Client: The target is Regulatory protein RecX, from unclassified Chloroflexota.

Target sequence: MQENSEGLLDNDETILVMVHKRIRKRAGYDLDSEDITRALGELGYPLTEDEVLEGLGHLKREGYIRAFEDTDETVRRNPRIVRYWGLEITPEGAMKAIDLMNQFRYGA

Starting minibinder: MSAREAYIAFLKEKLENGRKYLLAVIEYMAKEIANGEEPSPNARDELDYAVETFARRAKAYLENQ

Predicted structure:
Amino acid sequence: MQENSEGLLDNDETILVMVHKRIRKRAGYDLDSEDITRALGELGYPLTEDEVLEGLGHLKREGYIRAFEDTDETVRRNPRIVRYWGLEITPEGAMKAIDLMNQFRYGA
Amino acid sequence: MSAREAYIAFLKEKLENGRKYLLAVIEYMAKEIANGEEPSPNARDELDYAVETFARRAKAYLENQ
């Protein structure tokens, strides 16, 4: 697997670009992790829901996106996130997505 | 603080965040130019989005003063 110079995983980069693309095409309607998973599958990037959730978590922790979390409350000790919703992209995330799209075009 | 005053403060915060976002896009394009390039199509699209968003929020704020 090719490593990226910014420390993001390949999945993280793909997910960030997809979040950016979907936000710019949605007229103020909330996006969630299920929307991202579906969009990736339609473009031939078959990430599982768990892989998408993991990547969104990384992006949120790094400050590239904001999102609300739904957790499985039946797991008392270590509730798992089962959905991100209300996806927003931060200015830093949007500029990173633009960088990635420019690099991808150049490298194609 | 009244409910109306709270709403106006909220609109002002949204407008300020829109301003910061617009400036970030402009700074990105300035870096492209400093590197001897034309602003990329992706950056131009982002600028259009940032401008539209800022204008919409400015209108909302001004209508409620």
């Amino acid at each position: 697997m090719q490593e990226n110079s910014e420390g993001l995983l390949d999945n993280d980069e793909t997910i960030l670009v997809m979040v950016h693309k979907r936000i710019r095409k949605r007229a103020g309607y909330d996006l969630d992790s299920e929307d991202i998973t579906r969009a990736l599958g339609e473009l031939g990037y078959p990430l599982t829901e768990d892989e998408v959730l993991e990547g969104l978590g990384h992006l949120k922790r790094e400050g590239y996106i904001r999102a609300f979390e739904d957790t499985d409350e039946t797991v008392r000790r270590n509730p798992r996130i089962v959905r991100y919703w209300g996806l927003e992209i931060t200015p830093e995330g949007a500029m990173k997505a633009i960088d990635l799209m420019n690099q991808f075009r150049y490298g194609a | 603080m009244s409910a109306r005053e709270a709403y106006i403060a909220f609109l002002k915060e949204k407008l300020e965040n829109g301003r910061k976002y617009l400036l970030a896009v402009i700074e990105y394009m300035a870096k492209e130019i400093a590197n001897g390039e034309e602003p990329s199509p992706n950056a131009r699209d982002e600028l259009d989005y940032a401008v539209e968003t800022f204008a919409r929020r400015a209108k909302a704020y001004l209508e409620n003063q």

Consultant: All structures and binding outcomes here are computed, and none is measured.

Client: What happens with Tyr28 to Thr and Glu46 to Ile in the binder?

Consultant: The variant is predicted to bind far worse than the starting design, which remains our reference. Tyr28, on the binder's first helix, lies against the target's Met95, Ile98 and Asp99 and hydrogen-bonds to Asp99 and Asn102. Glu46, on the second helix, hydrogen-bonds to the target's His20 and forms a salt bridge with Arg24. The variant has no reliable placement, and either mutation could be responsible.

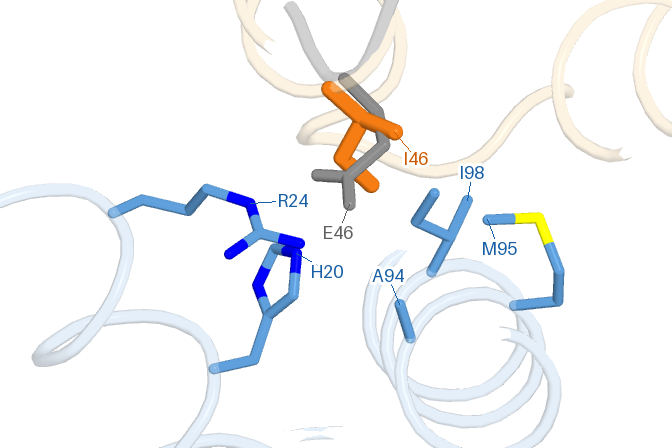
Glu46 to Ile, overlaid on the earlier pose near target His20, Arg24 and Ile98, with the old side chain gray, the new one orange and target residues blue. Only one of the repeated predictions is pictured each time, with dashes for its possible hydrogen bonds; the description keeps to bonds found in a majority of the models.

Client: And Glu46 to Asp alone?

Consultant: It ranks lower, again with an uncertain binding position. Asp keeps the charge but is one carbon shorter, so it may fit poorly between the target's His20 and Arg24.

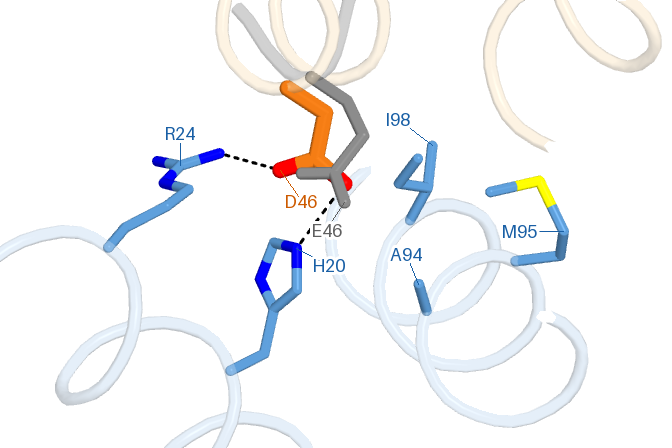
Glu46 to Asp, with target His20, Arg24 and Ile98.

Client: What about Asn17 to Phe, on the first helix?

Consultant: This comes out ahead in the prediction and becomes the reference. Asn17 has no lasting contact, whereas the ring rests on the target's Arg66, Ile89, Thr90 and Pro91, probably helping by burying more surface. Salt bridges also appear from binder Glu13 to target Arg66 and from binder Lys14 to target Glu88.

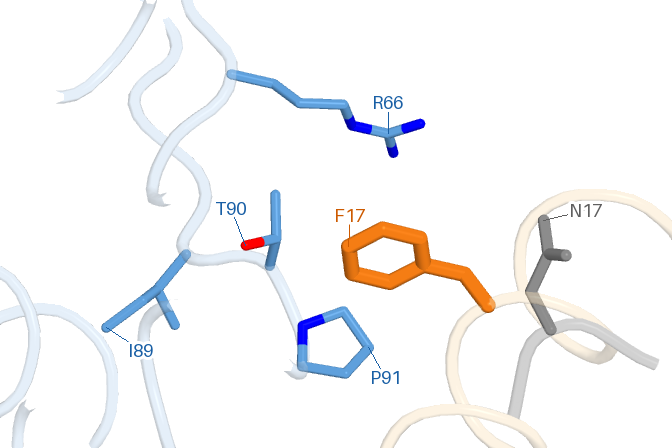
Asn17 to Phe, with target Arg66, Ile89, Thr90 and Pro91.

Client: How does Tyr21 to Asn fare, one turn along?

Consultant: Predicted affinity is higher, so Asn21 is kept. Tyr21 sits against the target's Ile89, Pro91 and Ala94, while Asn only grazes that area. Binder Glu46 also trades packing on target His20 for Met95. The contacts don't explain the gain, though a smaller residue may let the helix settle better.

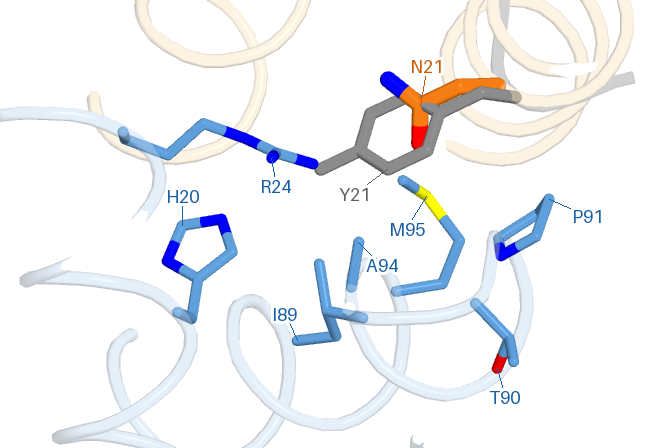
Tyr21 to Asn, with target Ile89, Pro91 and Ala94.

Client: Ala24 to Ile together with Asn42 to Ala?

Consultant: The pair falls far behind in the prediction and is dropped. In the reference, binder Ala24 touches target Met95, and Asn42, on the second helix, touches Met101 and hydrogen-bonds to Asn102. Ile may crowd the interface and Ala cannot make that bond, but without a dependable pose both explanations are guesses.

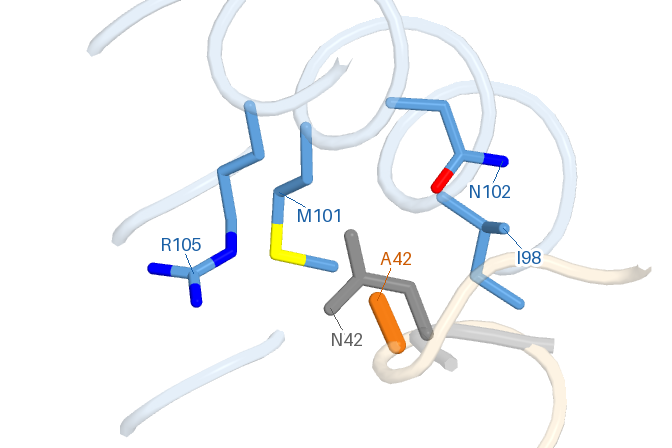
Asn42 to Ala, overlaid on the earlier pose near target Met101 and Asn102.

Client: What do Leu47 to Tyr and Thr53 to Asp do?

Consultant: The variant ranks higher and is the new reference. Neither of these second-helix positions holds a contact with the target before or after, and binder Glu46 loses its contact with target Met95. The contacts leave the gain unexplained, and neither mutation can be singled out.

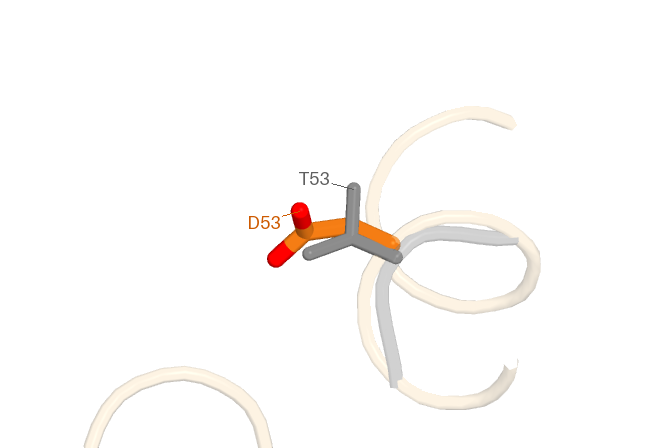
Thr53 to Asp, with no target residue close enough to draw.

Client: Suppose Asn42 goes to Arg?

Consultant: Predicted affinity is far lower, so Asn stays. Arg reaches the target's Met101 and the backbone of Tyr106 but gives up the hydrogen bond to Asn102. Binder Ala24 also leaves target Met95. New contacts elsewhere apparently don't make up for replacing the short amide.

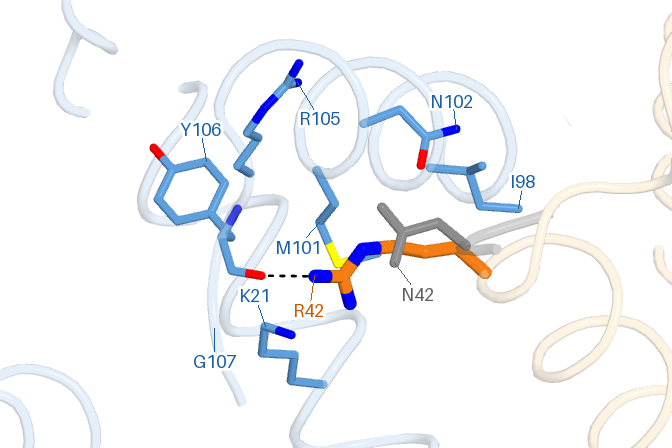
Asn42 to Arg, with target Met101, Asn102 and Tyr106.

Client: And Asn42 to His with Glu46 to Leu?

Consultant: That is predicted to bind worse, and the reference stands. His42 rests on the target's Ile98 and Met101, and Leu46 on His20 and Ile98. However, the polar links from these positions to Asn102, His20 and Arg24 vanish, as does binder Ser40's bond to Asn102. Packing seems a poor substitute, though the two effects can't be separated.

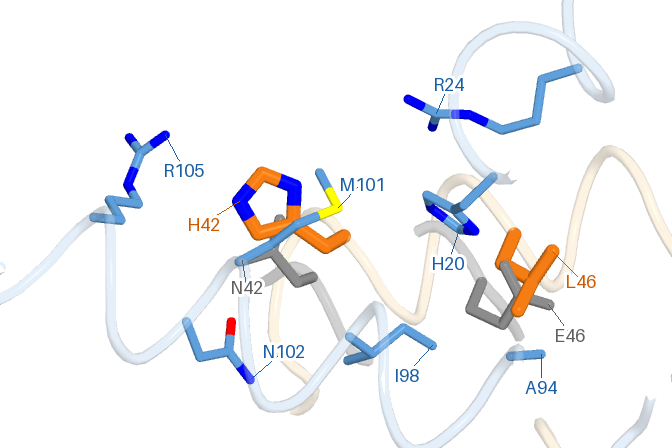
Asn42 to His and Glu46 to Leu, with target His20, Arg24, Ile98 and Asn102.

Client: What about Glu46 to Thr?

Consultant: It comes out ahead in the prediction and carries forward. The salt bridge goes, but Thr hydrogen-bonds to the target's His20 and Arg24 while nestling against His20 and Ile98. Binder Asn21 also gains a bond to the backbone of target Ile89. Charge therefore looks dispensable here, and a hydroxyl paired with a methyl may offer a mix that Asp, Ile and Leu lack.

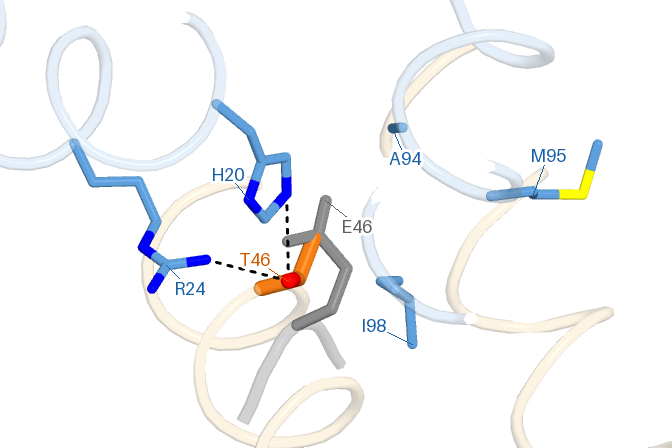
Glu46 to Thr, with target His20, Arg24 and Ile98.

Client: Ala43 to Lys and Asp45 to Leu, on the same helix?

Consultant: Together they rank far lower and are discarded. In the reference, Ala43 just brushes target Ile98 and Asp45 just brushes Arg24. The variant has no trustworthy pose. A long charged chain beside Ile98, or a hydrophobic one beside Arg24, could be the cause.

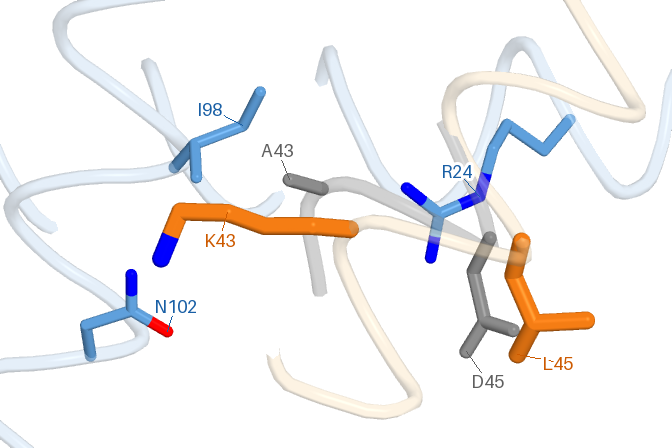
Ala43 to Lys and Asp45 to Leu, overlaid on the earlier pose near target Arg24 and Ile98.

Client: How about Phe17 to Glu?

Consultant: The prediction puts it far behind. Phe now covers the target's Arg66, Glu88, Ile89 and Thr90. Glu contacts only Arg66, forming a salt bridge while binder Glu13 loses its own. Broad coverage seems worth more than that charge pair, so Phe stays.

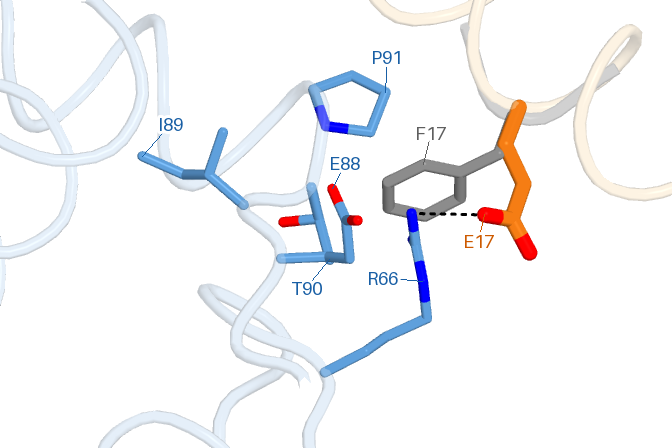
Phe17 to Glu, with target Arg66, Glu88, Ile89 and Thr90.

Client: And Phe17 to Gln with Arg57 to Lys?

Consultant: This variant is predicted to bind far worse and is set aside. Gln retains only the contact with target Arg66. Arg57, on the binder's second helix, pairs with target Glu88 despite lying near the like-charged Arg66, while Lys engages neither. Losing the ring may be enough, but Lys could contribute.

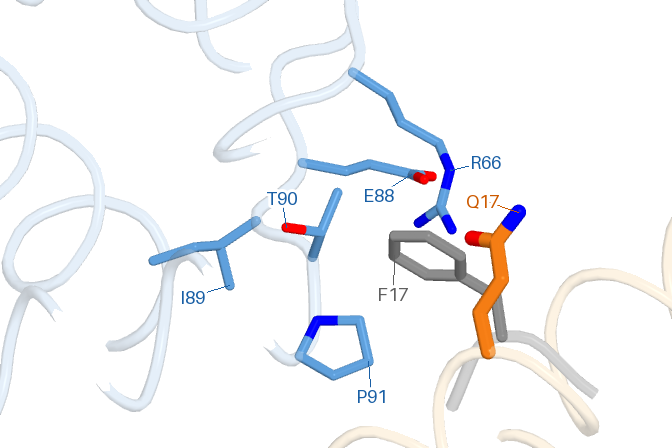
Phe17 to Gln, with target Arg66, Glu88, Ile89 and Thr90.

Client: What of Glu32 to Asp with Ser40 to Thr?

Consultant: It ranks about level, so the reference is unchanged. Glu32, on the first helix, has only a glancing contact with target Asn102, which Asp loses. In the binder's loop, Thr40 preserves Ser's hydrogen bond to Asn102 and adds some packing, suggesting either small hydroxyl residue serves.

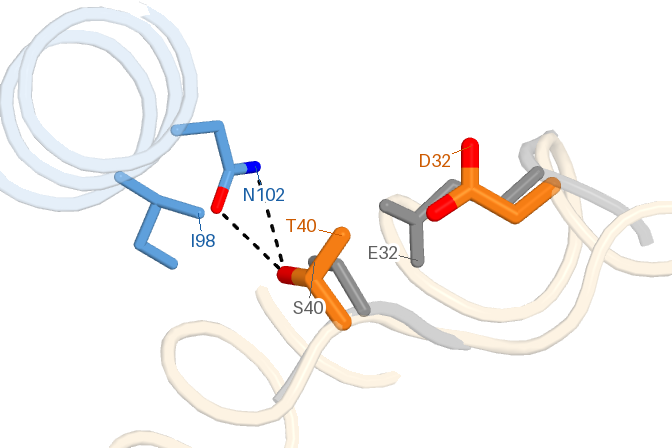
Glu32 to Asp and Ser40 to Thr, with target Ile98 and Asn102.

Client: Asp45 to Glu?

Consultant: Predicted affinity is essentially unchanged, and Asp is retained. The longer chain turns a faint contact with target Arg24 into a salt bridge. Exposed charge pairs compete with water, which may be why this one adds nothing evident.

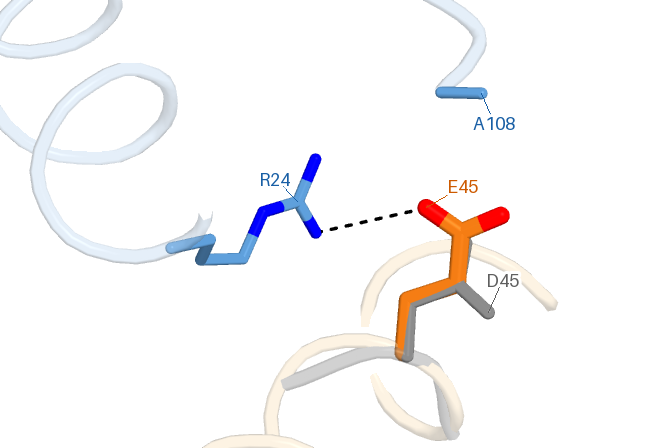
Asp45 to Glu, with target Arg24 and Ala108.

Client: And Ser40 to Gln?

Consultant: It ranks far lower, so Ser remains. Gln loses the hydrogen bond to target Asn102 and only skims that residue and Tyr106. It is probably too long to bond where Ser and Thr can.

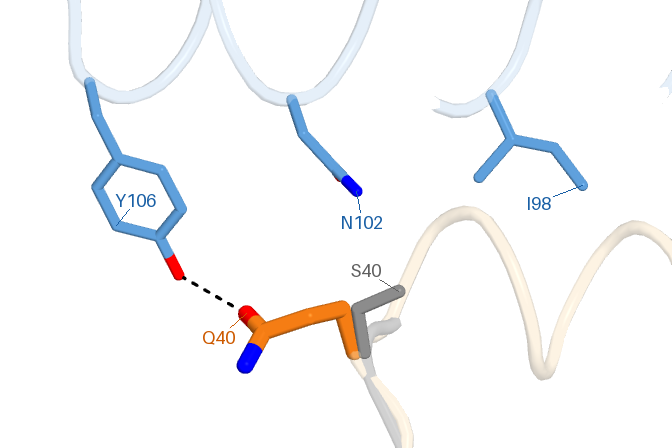
Ser40 to Gln, with target Ile98, Asn102 and Tyr106.

Client: What happens with Asn21 to Val and Tyr49 to Trp?

Consultant: The variant is predicted to bind better and takes over as the reference. Val gives up Asn's bond to the backbone of target Ile89 but sits against Thr90 as well as Pro91. On the second helix, Trp keeps Tyr's contacts with target Ile23 and Arg24 and exchanges Ala27 for Ile89. Binder Asp45 also pairs with target Arg24. Better nonpolar packing is plausible, though neither mutation is tested alone.

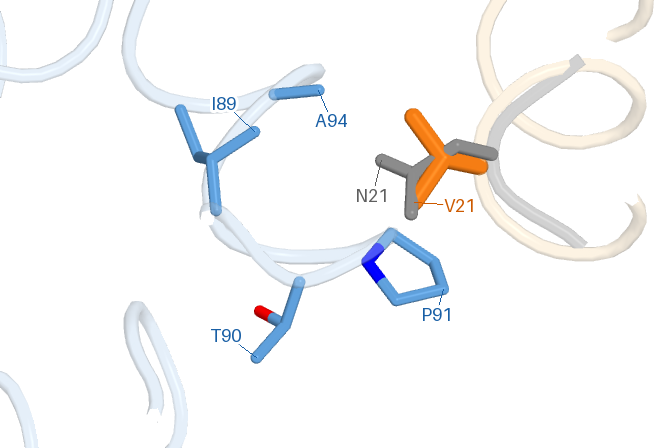
Asn21 to Val, with target Ile89, Thr90 and Pro91.

Client: And Phe17 to Ala?

Consultant: It comes out behind in the prediction, so Phe is kept. Ala holds none of the ring's contacts. Binder Glu13 also loses target Arg66, and Trp49 loses Ile89, suggesting the ring supports nearby contacts.

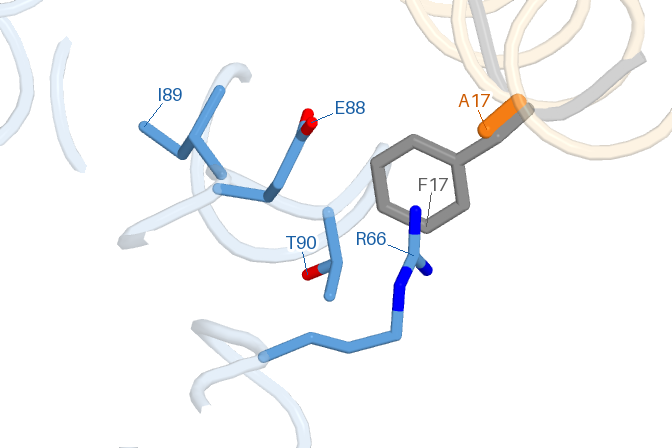
Phe17 to Ala, with target Arg66, Glu88, Ile89 and Thr90.

Client: Which design is best overall?

Consultant: The one carrying Phe17, Val21, Thr46, Tyr47, Trp49 and Asp53. It ranks far higher than the start, and its interface is predicted with confidence.

Its sequence: MSAREAYIAFLKEKLEFGRKVLLAVIEYMAKEIANGEEPSPNARDTYDWAVEDFARRAKAYLENQ

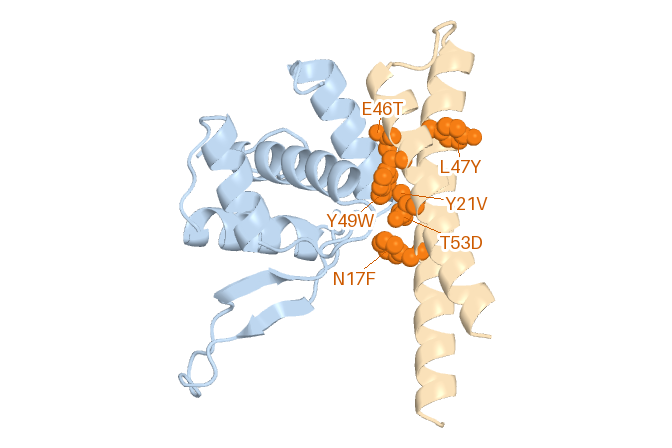
The final complex, with the target pale blue, the binder pale orange and side chains that differ from the start as orange spheres.

Client: So what does this target want from a binder?

Consultant: The predictions favor an aromatic ring at binder position 17, covering target Arg66 and Glu88 to Thr90, and a residue smaller than Tyr at 21, beside Pro91. At 46 they favor Thr, which combines hydrogen bonding to target His20 with packing on Ile98. Target Asn102 appears to want short polar partners: Ser or Thr at binder position 40, and Asn at 42.

The best design also places binder Tyr28 across target Met95, Ile98 and Asp99, Trp49 against Ile23, Arg24 and Ile89, and small alanines at 24 and 43, although those positions change only in paired mutations. Salt bridges to the target's Arg24, Arg66 and Glu88 accompany this packing, but adding one is no assurance of higher predicted affinity.

The predictions argue against small or polar residues at binder position 17, long side chains at 40 and 42, and Asp at 46. With less certainty, they also disfavor a purely hydrophobic residue at 46.